# Fitting a helical minibinder to GSTF2

This site on the probable glutathione S-transferase GSTF2 posed a problem of mixed chemistry. A helix rich in leucine, phenylalanine and methionine lay near polar side chains and exposed loop backbone. A binder had to cover greasy surface while compensating any polar groups it cut off from water.

Target sequence: MAPMKLYGSTLSWNVTRCVAVLEEAGAEYEIVPLDFSKGEHKAPDHLARNPFGQVPALQDGDLFLWESRAICKYVCRKNKPELLKDGDLKESAMVDVWLEVESNQYTPALNPILFQCLIRPMMFGAPPDEKVVEENLEKLKKVLEVYEARLTKCKYLAGDYISVADLSHVAGTVCLGATPHASVLDAYPHVKAWWTDLMARPSSQKVASLMKPPA

Starting binder, with 66 residues and three helices: MAKDSPYYKALALKAAEFRKHFSEDPNLTPEEVGFRVGLAGASYAMDDWREEVEEAYREYMEKKKQ

Predicted structure:
């Protein structure tokens, strides 16, 4: 059976969000890069895979999926359904809640910090916009306060079991470590322990290994 | 330091590749090359953040005219 194809870049944290789940689920896959300087992400071939011309896109036989978190859920259902807790109504509801929290609370606070610290300097050598960074650090801290309270009660976000909702944080949080602001986690001991536990996993180590210069 | 991060270094190398590519177009100013690097970099690393790239470009151009 042919491996699944993940279209994108290993430097994209939306793509490596999927890699964390693919690895944790023991899936067979390959990564198919696109040349962004030639606009291949907006070309007809890729628009047929993802109509928004973004990465990632996943191909499994004749099926094309896009949206990294939908891809993550598909991979879980196919390869390791316990990462979704689909067999238990209340547990799967909590997994869905915390995946939505990652998408609608955590990542929206994080992404402006990543843009300012990682993308903006590469355009013109300009420093980050300090006001934007500080505003979004304050948002992120409020999200982390909610995480800290939750993690005093459960080992992982959705419960005492690892799920896709934890794994969805890996890629973006690795990227936070490439900014001056990784220490924001240090104020939240249970969040810090949770992150340390996640980073010890082979799946998370694979994400970090892909997100660095070629050897 | 953040600049010592392997990920930061990898992004910087990729941005340099984009800059080399876009600099081959003789019709682009250095500022327009930087804008294109930002569009490609943001799309490559995170998502289509065109509005944020456009804002960063406008801010840069405003400071430069002083």
């Amino acid at each position: 059976m042919a491996p699944m194809k993940l279209y994108g870049s290993t430097l994209s944290w939306n793509v490596t969000r999927c890699v964390a789940v693919l690895e944790e689920a023991g899936a067979e896959y390959e990564i198919v890069p696109l040349d962004f300087s030639k606009g291949e992400h907006k070309a007809p071939d890729h628009l047929a895979r993802n109509p928004f011309g973004q990465v990632p896109a996943l191909q499994d036989g004749d099926l094309f999926l896009w949206e990294s978190r939908a891809i993550c859920k598909y991979v879980c259902r196919k390869n390791k359904p316990e990462l979704l807790k689909d067999g238990d109504l209340k547990e799967s509801a909590m997994v869905d809640v915390w995946l939505e929290v990652e998408s609608n609370q955590y990542t929206p606070a994080l992404n402006p910090i990543l843009f300012q610290c990682l993308i903006r300097p590469m355009m013109f050598g300009a420093p980050p916009d300090e006001k934007v960074v500080e505003e979004n650090l304050e948002k992120l801290k409020k999200v982390l306060e909610v995480y800290e309270a939750r993690l005093t009660k459960c080992k992982y976000l959705a419960g005492d079991y690892i799920s896709v909702a934890d794994l969805s944080h890996v890629a973006g949080t690795v990227c936070l470590g490439a900014t001056p602001h990784a220490s924001v986690l240090d104020a939240y001991p249970h969040v810090k322990a949770w992150w340390t536990d996640l980073m010890a996993r082979p799946s998370s180590q694979k994400v970090a290994s892909l997100m660095k210069p070629p050897a | 330091m953040a600049k010592d991060s392997p990920y930061y270094k990898a992004l910087a190398l990729k941005a340099a590749e984009f800059r080399k590519h876009f600099s081959e177009d003789p019709n682009l100013t250095p500022e327009e090359v930087g804008f294109r690097v930002g569009l490609a970099g943001a799309s490559y690393a995170m998502d289509d953040w065109r509005e944020e790239v456009e804002e960063a470009y406008r801010e840069y151009m405003e400071k430069k005219k002083q």

All structures and binding effects here were computed, and they would need to be confirmed by experiment. Each mutant was made from, and compared with, the working design, meaning the best sequence up to that point.

## Y44M + W49F

Set against the starting design, Y44M + W49F was predicted to be a stronger binder. On binder helix 2, M44 kept the tyrosine's contacts with target S9, L11 and F36 but gave up its hydrogen bond to S9. In the following loop, F49 stayed against target P112 and F115 and left N111. Binder K14 and A40 also reached target L11 and F36, respectively. Smaller side chains may have eased the fit, though neither change could be credited alone. Both were carried forward.

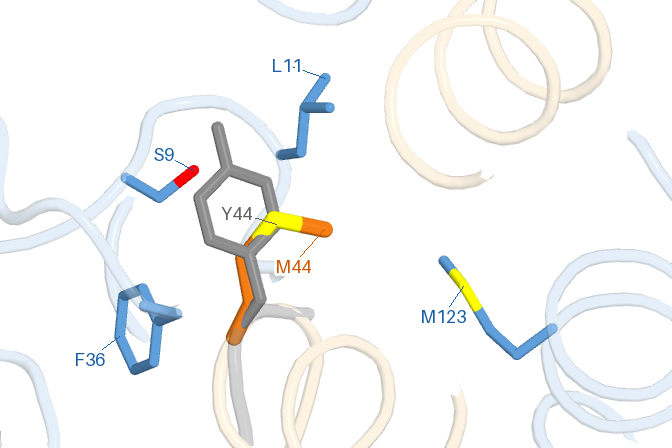
Y44M beside target S9, L11, F36 and M123, with the old side chain gray, the new one orange and target residues blue. Here and below, any dashes link polar atoms that lie close in one sampled model; the text goes by what most predictions agree on, which may be fewer bonds.

## M44Y + K63I

The prediction was that M44Y + K63I might well bind less tightly than the working design, and it was dropped. Tyrosine added target S12, I119 and M123 to the methionine's contacts, but binder A45 lost its backbone hydrogen bond with target W13. Neither residue at binder position 63 touched the target consistently. The ring may have disturbed the backbone pairing, although an effect of K63I could not be excluded.

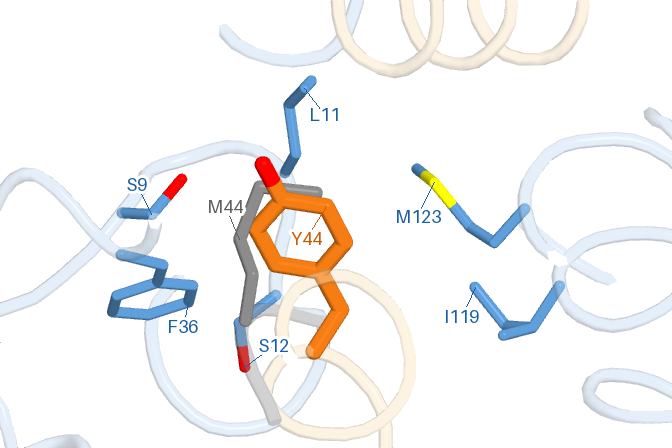
M44Y among target S9, L11, S12, F36, I119 and M123.

## D47G

D47G was predicted to leave binding essentially unchanged. In this binder loop, aspartate only grazed target N14, as did glycine, so there was apparently little to lose. New contacts elsewhere, including binder D48 with target Q54, brought no clear benefit, and the change was not kept.

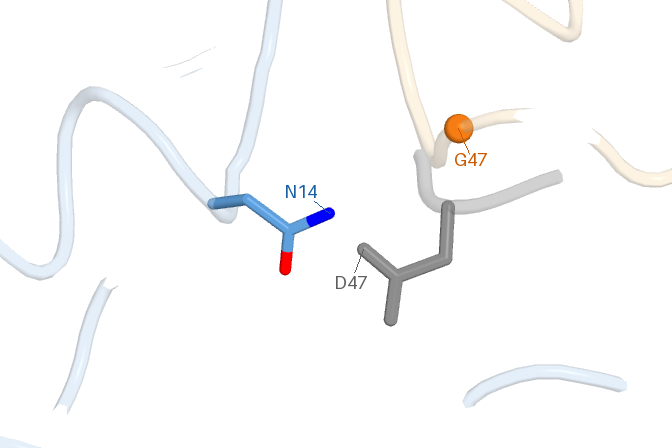
D47G beside target N14.

## H21R

Compared with the working design, H21R was modelled as an equivalent binder and was set aside. On binder helix 1, histidine had hydrogen-bonded to the backbone of target S37. Arginine also bonded to S37 and added a salt bridge to target D35, but approached the positive charge of target K38. Attraction and repulsion may have cancelled.

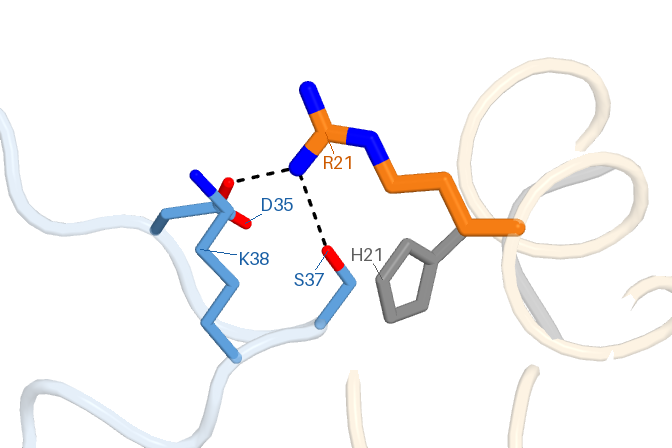
H21R near target D35, S37 and K38.

## G41L

Taken alone, G41L was expected to bind far more tightly than the working design. Glycine on binder helix 2 had scarcely reached target I119 and M123, whereas leucine rested against I119 and M122. Contacts also shifted elsewhere: binder A12, A15 and R19 engaged target M122, while binder L11 left it, and binder A15 and V37 left target M123. Leucine probably filled a hydrophobic gap, and may have steadied the helix, since glycine is a poor helix former. This mutant became the working design.

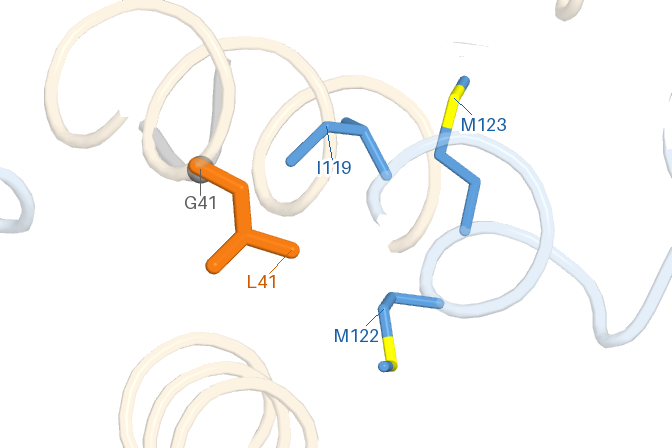
G41L with target I119, M122 and M123.

## Y7F

In the calculations, Y7F left binding about the same. Either ring on binder helix 1 lay among target L11, W13, L118, C175, A178 and M211. Phenylalanine lost the hydrogen bond to the backbone of target L11, suggesting that the hydroxyl had added little overall. Y7 was retained.

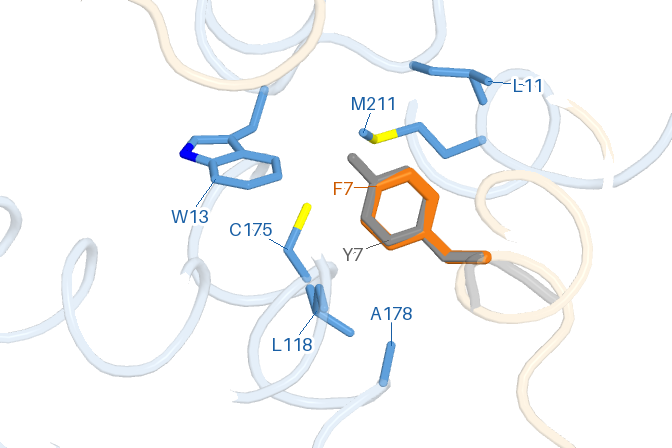
Y7F among target L11, W13, L118, C175, A178 and M211.

## L13F

L13F was a predicted equal of the working design and was not adopted. This helix 1 side chain exchanged target P213 for P214, while binder K9 picked up P213. Trading one proline surface for its neighbour apparently offered no advantage.

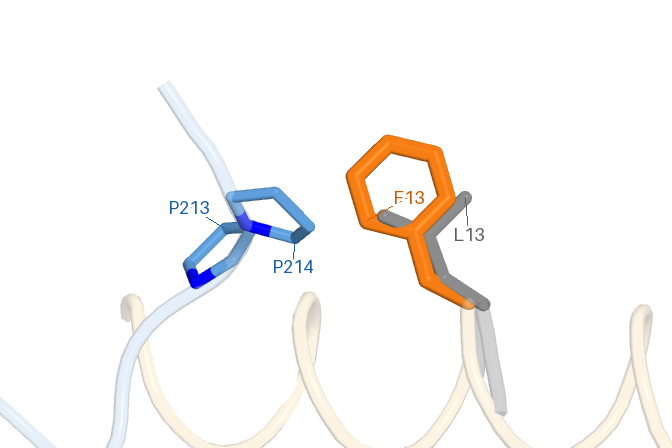
L13F beside target P213 and P214.

## S5I

On its own, S5I was expected to bind about as tightly as the working design. Both side chains in the binder's opening loop touched target A178, and binder A2 lost target T179 and P180. The added hydrophobic bulk found no new steady partner, and serine stayed.

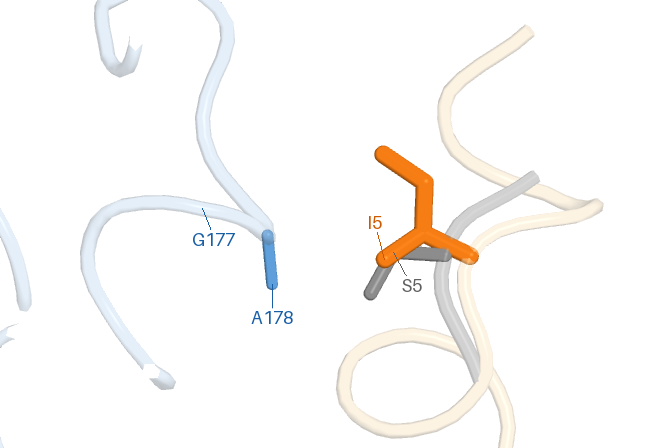
S5I near target G177 and A178.

## R19I + F49W

R19I + F49W was predicted to make no real difference to binding. Isoleucine lost the arginine's hydrogen bonds to the backbone of target M122 and M123, and binder F18 left target F36. Tryptophan added target P112 to the existing contacts with N111 and F115. The effects may have been small or offsetting, and neither change was kept.

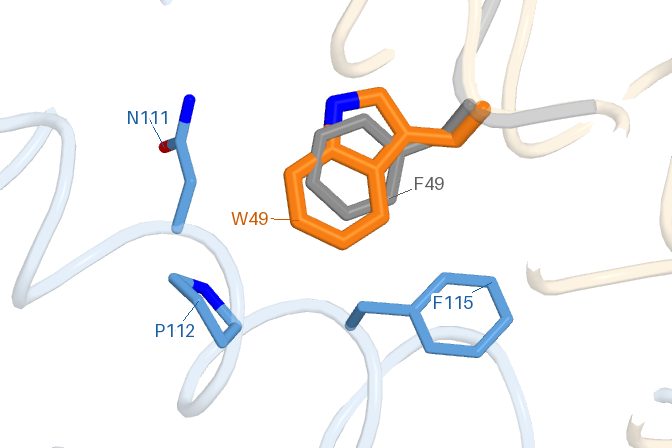
F49W with target N111, P112 and F115.

## E31L + Y57W

Against the working design, E31L + Y57W was computed to be a weaker binder and was discarded. Leucine on helix 2 settled against target F124, which glutamate had only brushed, and tryptophan on helix 3 kept the tyrosine's contact with that same residue. Binder A40 and S43 lost target F36 and H41, respectively. Extra bulk around F124 may have shifted the binder, but the responsible change was not isolated.

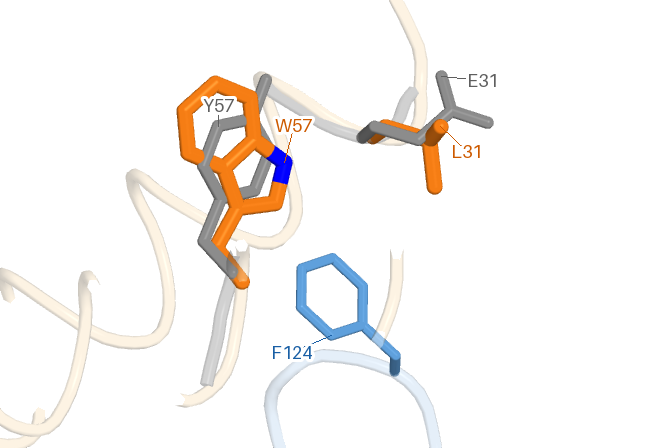
E31L and Y57W around target F124.

## V53L

Modelling suggested that V53L might well bind as tightly as the working design. Like valine, leucine on helix 3 met target F115 and M123. Binder M46 gained backbone hydrogen bonds with target W13 and N14, while other contacts disappeared, including binder Y7 with target W13. The exchange appeared even, and valine remained.

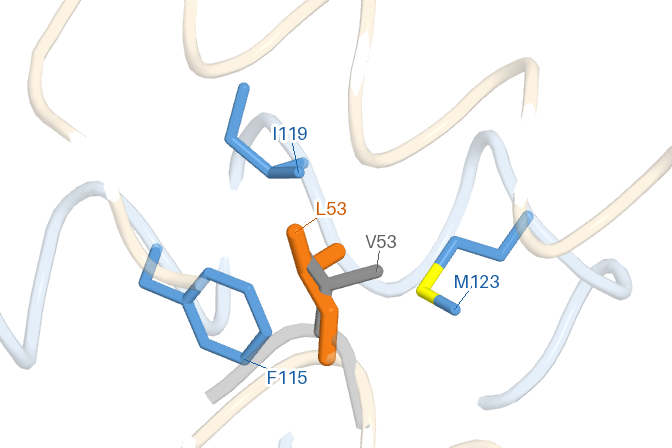
V53L beside target F115, I119 and M123.

## Y7F + L11T

Y7F + L11T left predicted binding about level and was not carried forward. F7 again kept the ring contacts without the hydrogen bond. At binder position 11, leucine had touched target L118, whereas threonine touched M122. Since Y7F alone had been neutral, this position seemed to tolerate a smaller, more polar residue.

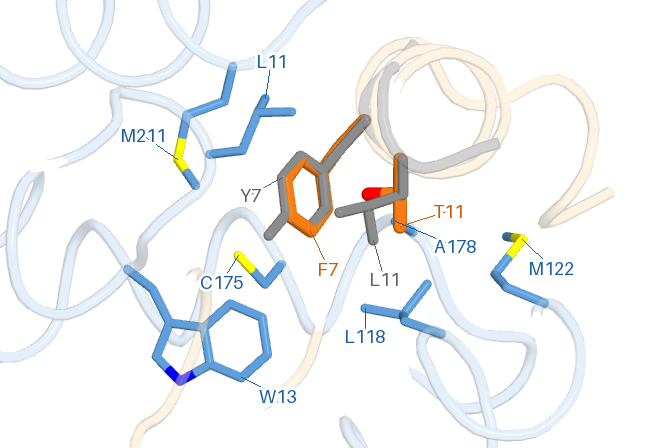
Y7F and L11T with target L11, W13, L118, M122, C175, A178 and M211.

## P6K

Relative to the working design, P6K was an equivalent binder in the model. Both residues, at the start of helix 1, lay against target K212. Lysine found no new partner, and proline was kept.

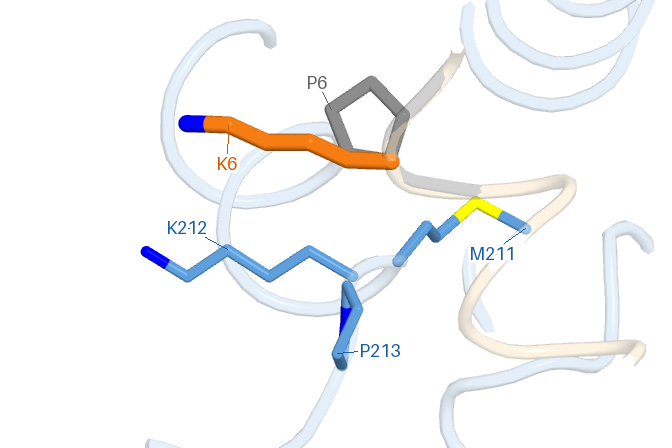
P6K near target M211, K212 and P213.

## V53W + Y60M

V53W + Y60M was expected to bind far less tightly than the working design and was rejected. On helix 3, tryptophan met the same target residues as valine, F115 and M123, while methionine lost the tyrosine's contact with target F124. Binder F18, D47 and E52 also lost their respective contacts with target F36, N14 and F115. Crowding at position 53, loss of the ring at 60, or both could have been responsible.

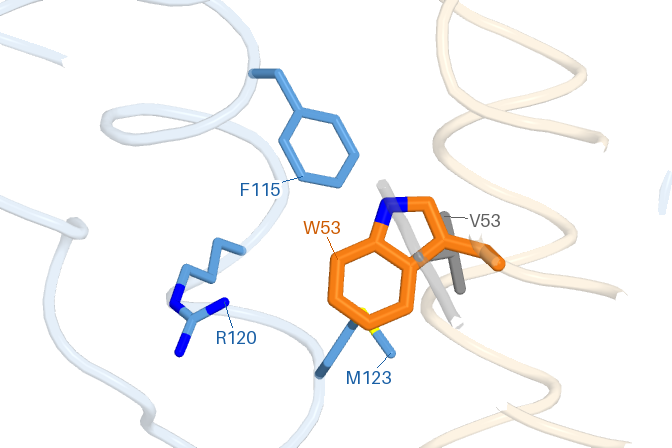
V53W beside target F115, R120 and M123.

## D47G with L41 present

D47G, now made in the design carrying L41, was predicted to strengthen binding. Here aspartate had hydrogen-bonded to target N14 and touched Q54, while glycine only skimmed N14. The adjacent binder residue M46, however, gained a backbone hydrogen bond to N14 and a contact with target I119, although binder F22, A40 and S43 lost contacts. Glycine's flexibility may have let M46 seat better. Because the same change had been neutral before G41L, its benefit appeared to depend on that background. It was carried forward.

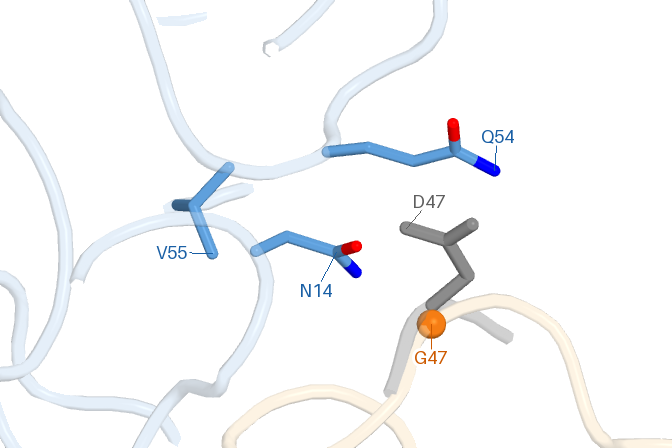
D47G with target N14, Q54 and V55.

## L11F

Set against the new working design, L11F was a comparable binder by prediction. Phenylalanine on helix 1 kept target L118 and extended to I119 and M122. Binder F22, A40 and S43 regained contacts, while binder A10 left target L11 and binder L13 left target P213. The wider reach brought no evident benefit, and leucine stayed.

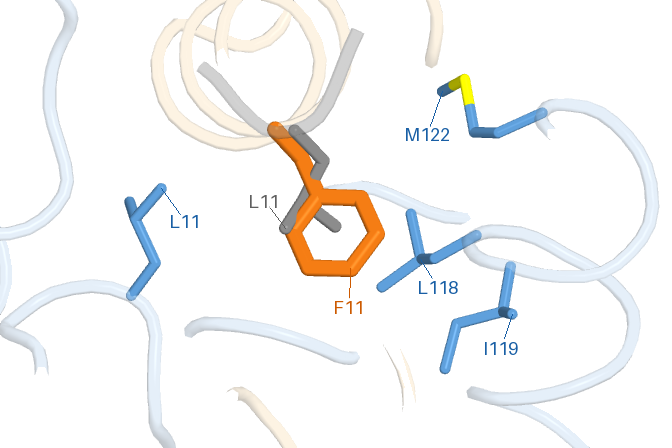
Binder L11F among target L11, L118, I119 and M122.

## The resulting design

The best design overall carried G41L + Y44M + D47G + W49F and was predicted to bind far more strongly than the start, with a confidently modelled interface.

Final sequence: MAKDSPYYKALALKAAEFRKHFSEDPNLTPEEVGFRVGLALASMAMGDFREEVEEAYREYMEKKKQ

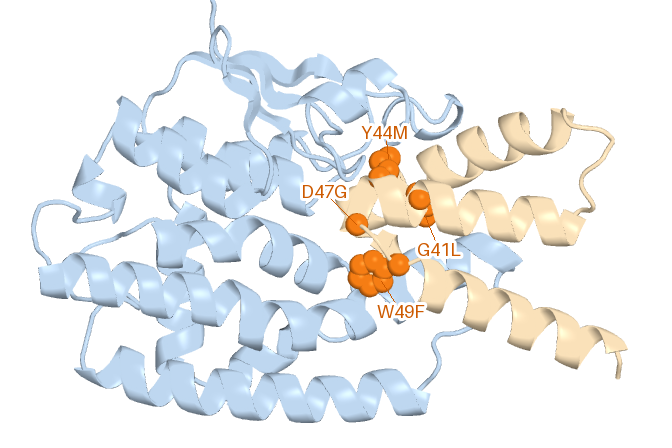
The whole final complex, with the target pale blue, the binder pale orange and side chains that differ from the start as orange spheres.

## What this target wanted from a binder

The predictions most clearly favored hydrophobic coverage of target I119 and M122, supplied by leucine at binder position 41. They also favored binder M44 and F49 as a pair and, with L41 present, glycine at 47. In that arrangement the backbone of binder residues 44 to 46 hydrogen-bonded to target S12, W13 and N14.

Around this centre, the favored design placed an aromatic ring at binder position 7, where tyrosine and phenylalanine served alike. Valine or leucine at 53 suited target F115 and M123, and binder Y57 and Y60 covered target F124. Binder positions 5, 6, 11, 13 and 21 accepted the alternatives tried without predicted gain.

The predictions argued against M44Y + K63I, E31L + Y57W and especially V53W + Y60M. Each introduced a larger aromatic residue where contact already existed, though always alongside another change. On balance, they favored adding a hydrophobic side chain where the interface had room, while preserving the backbone hydrogen bonds beside it.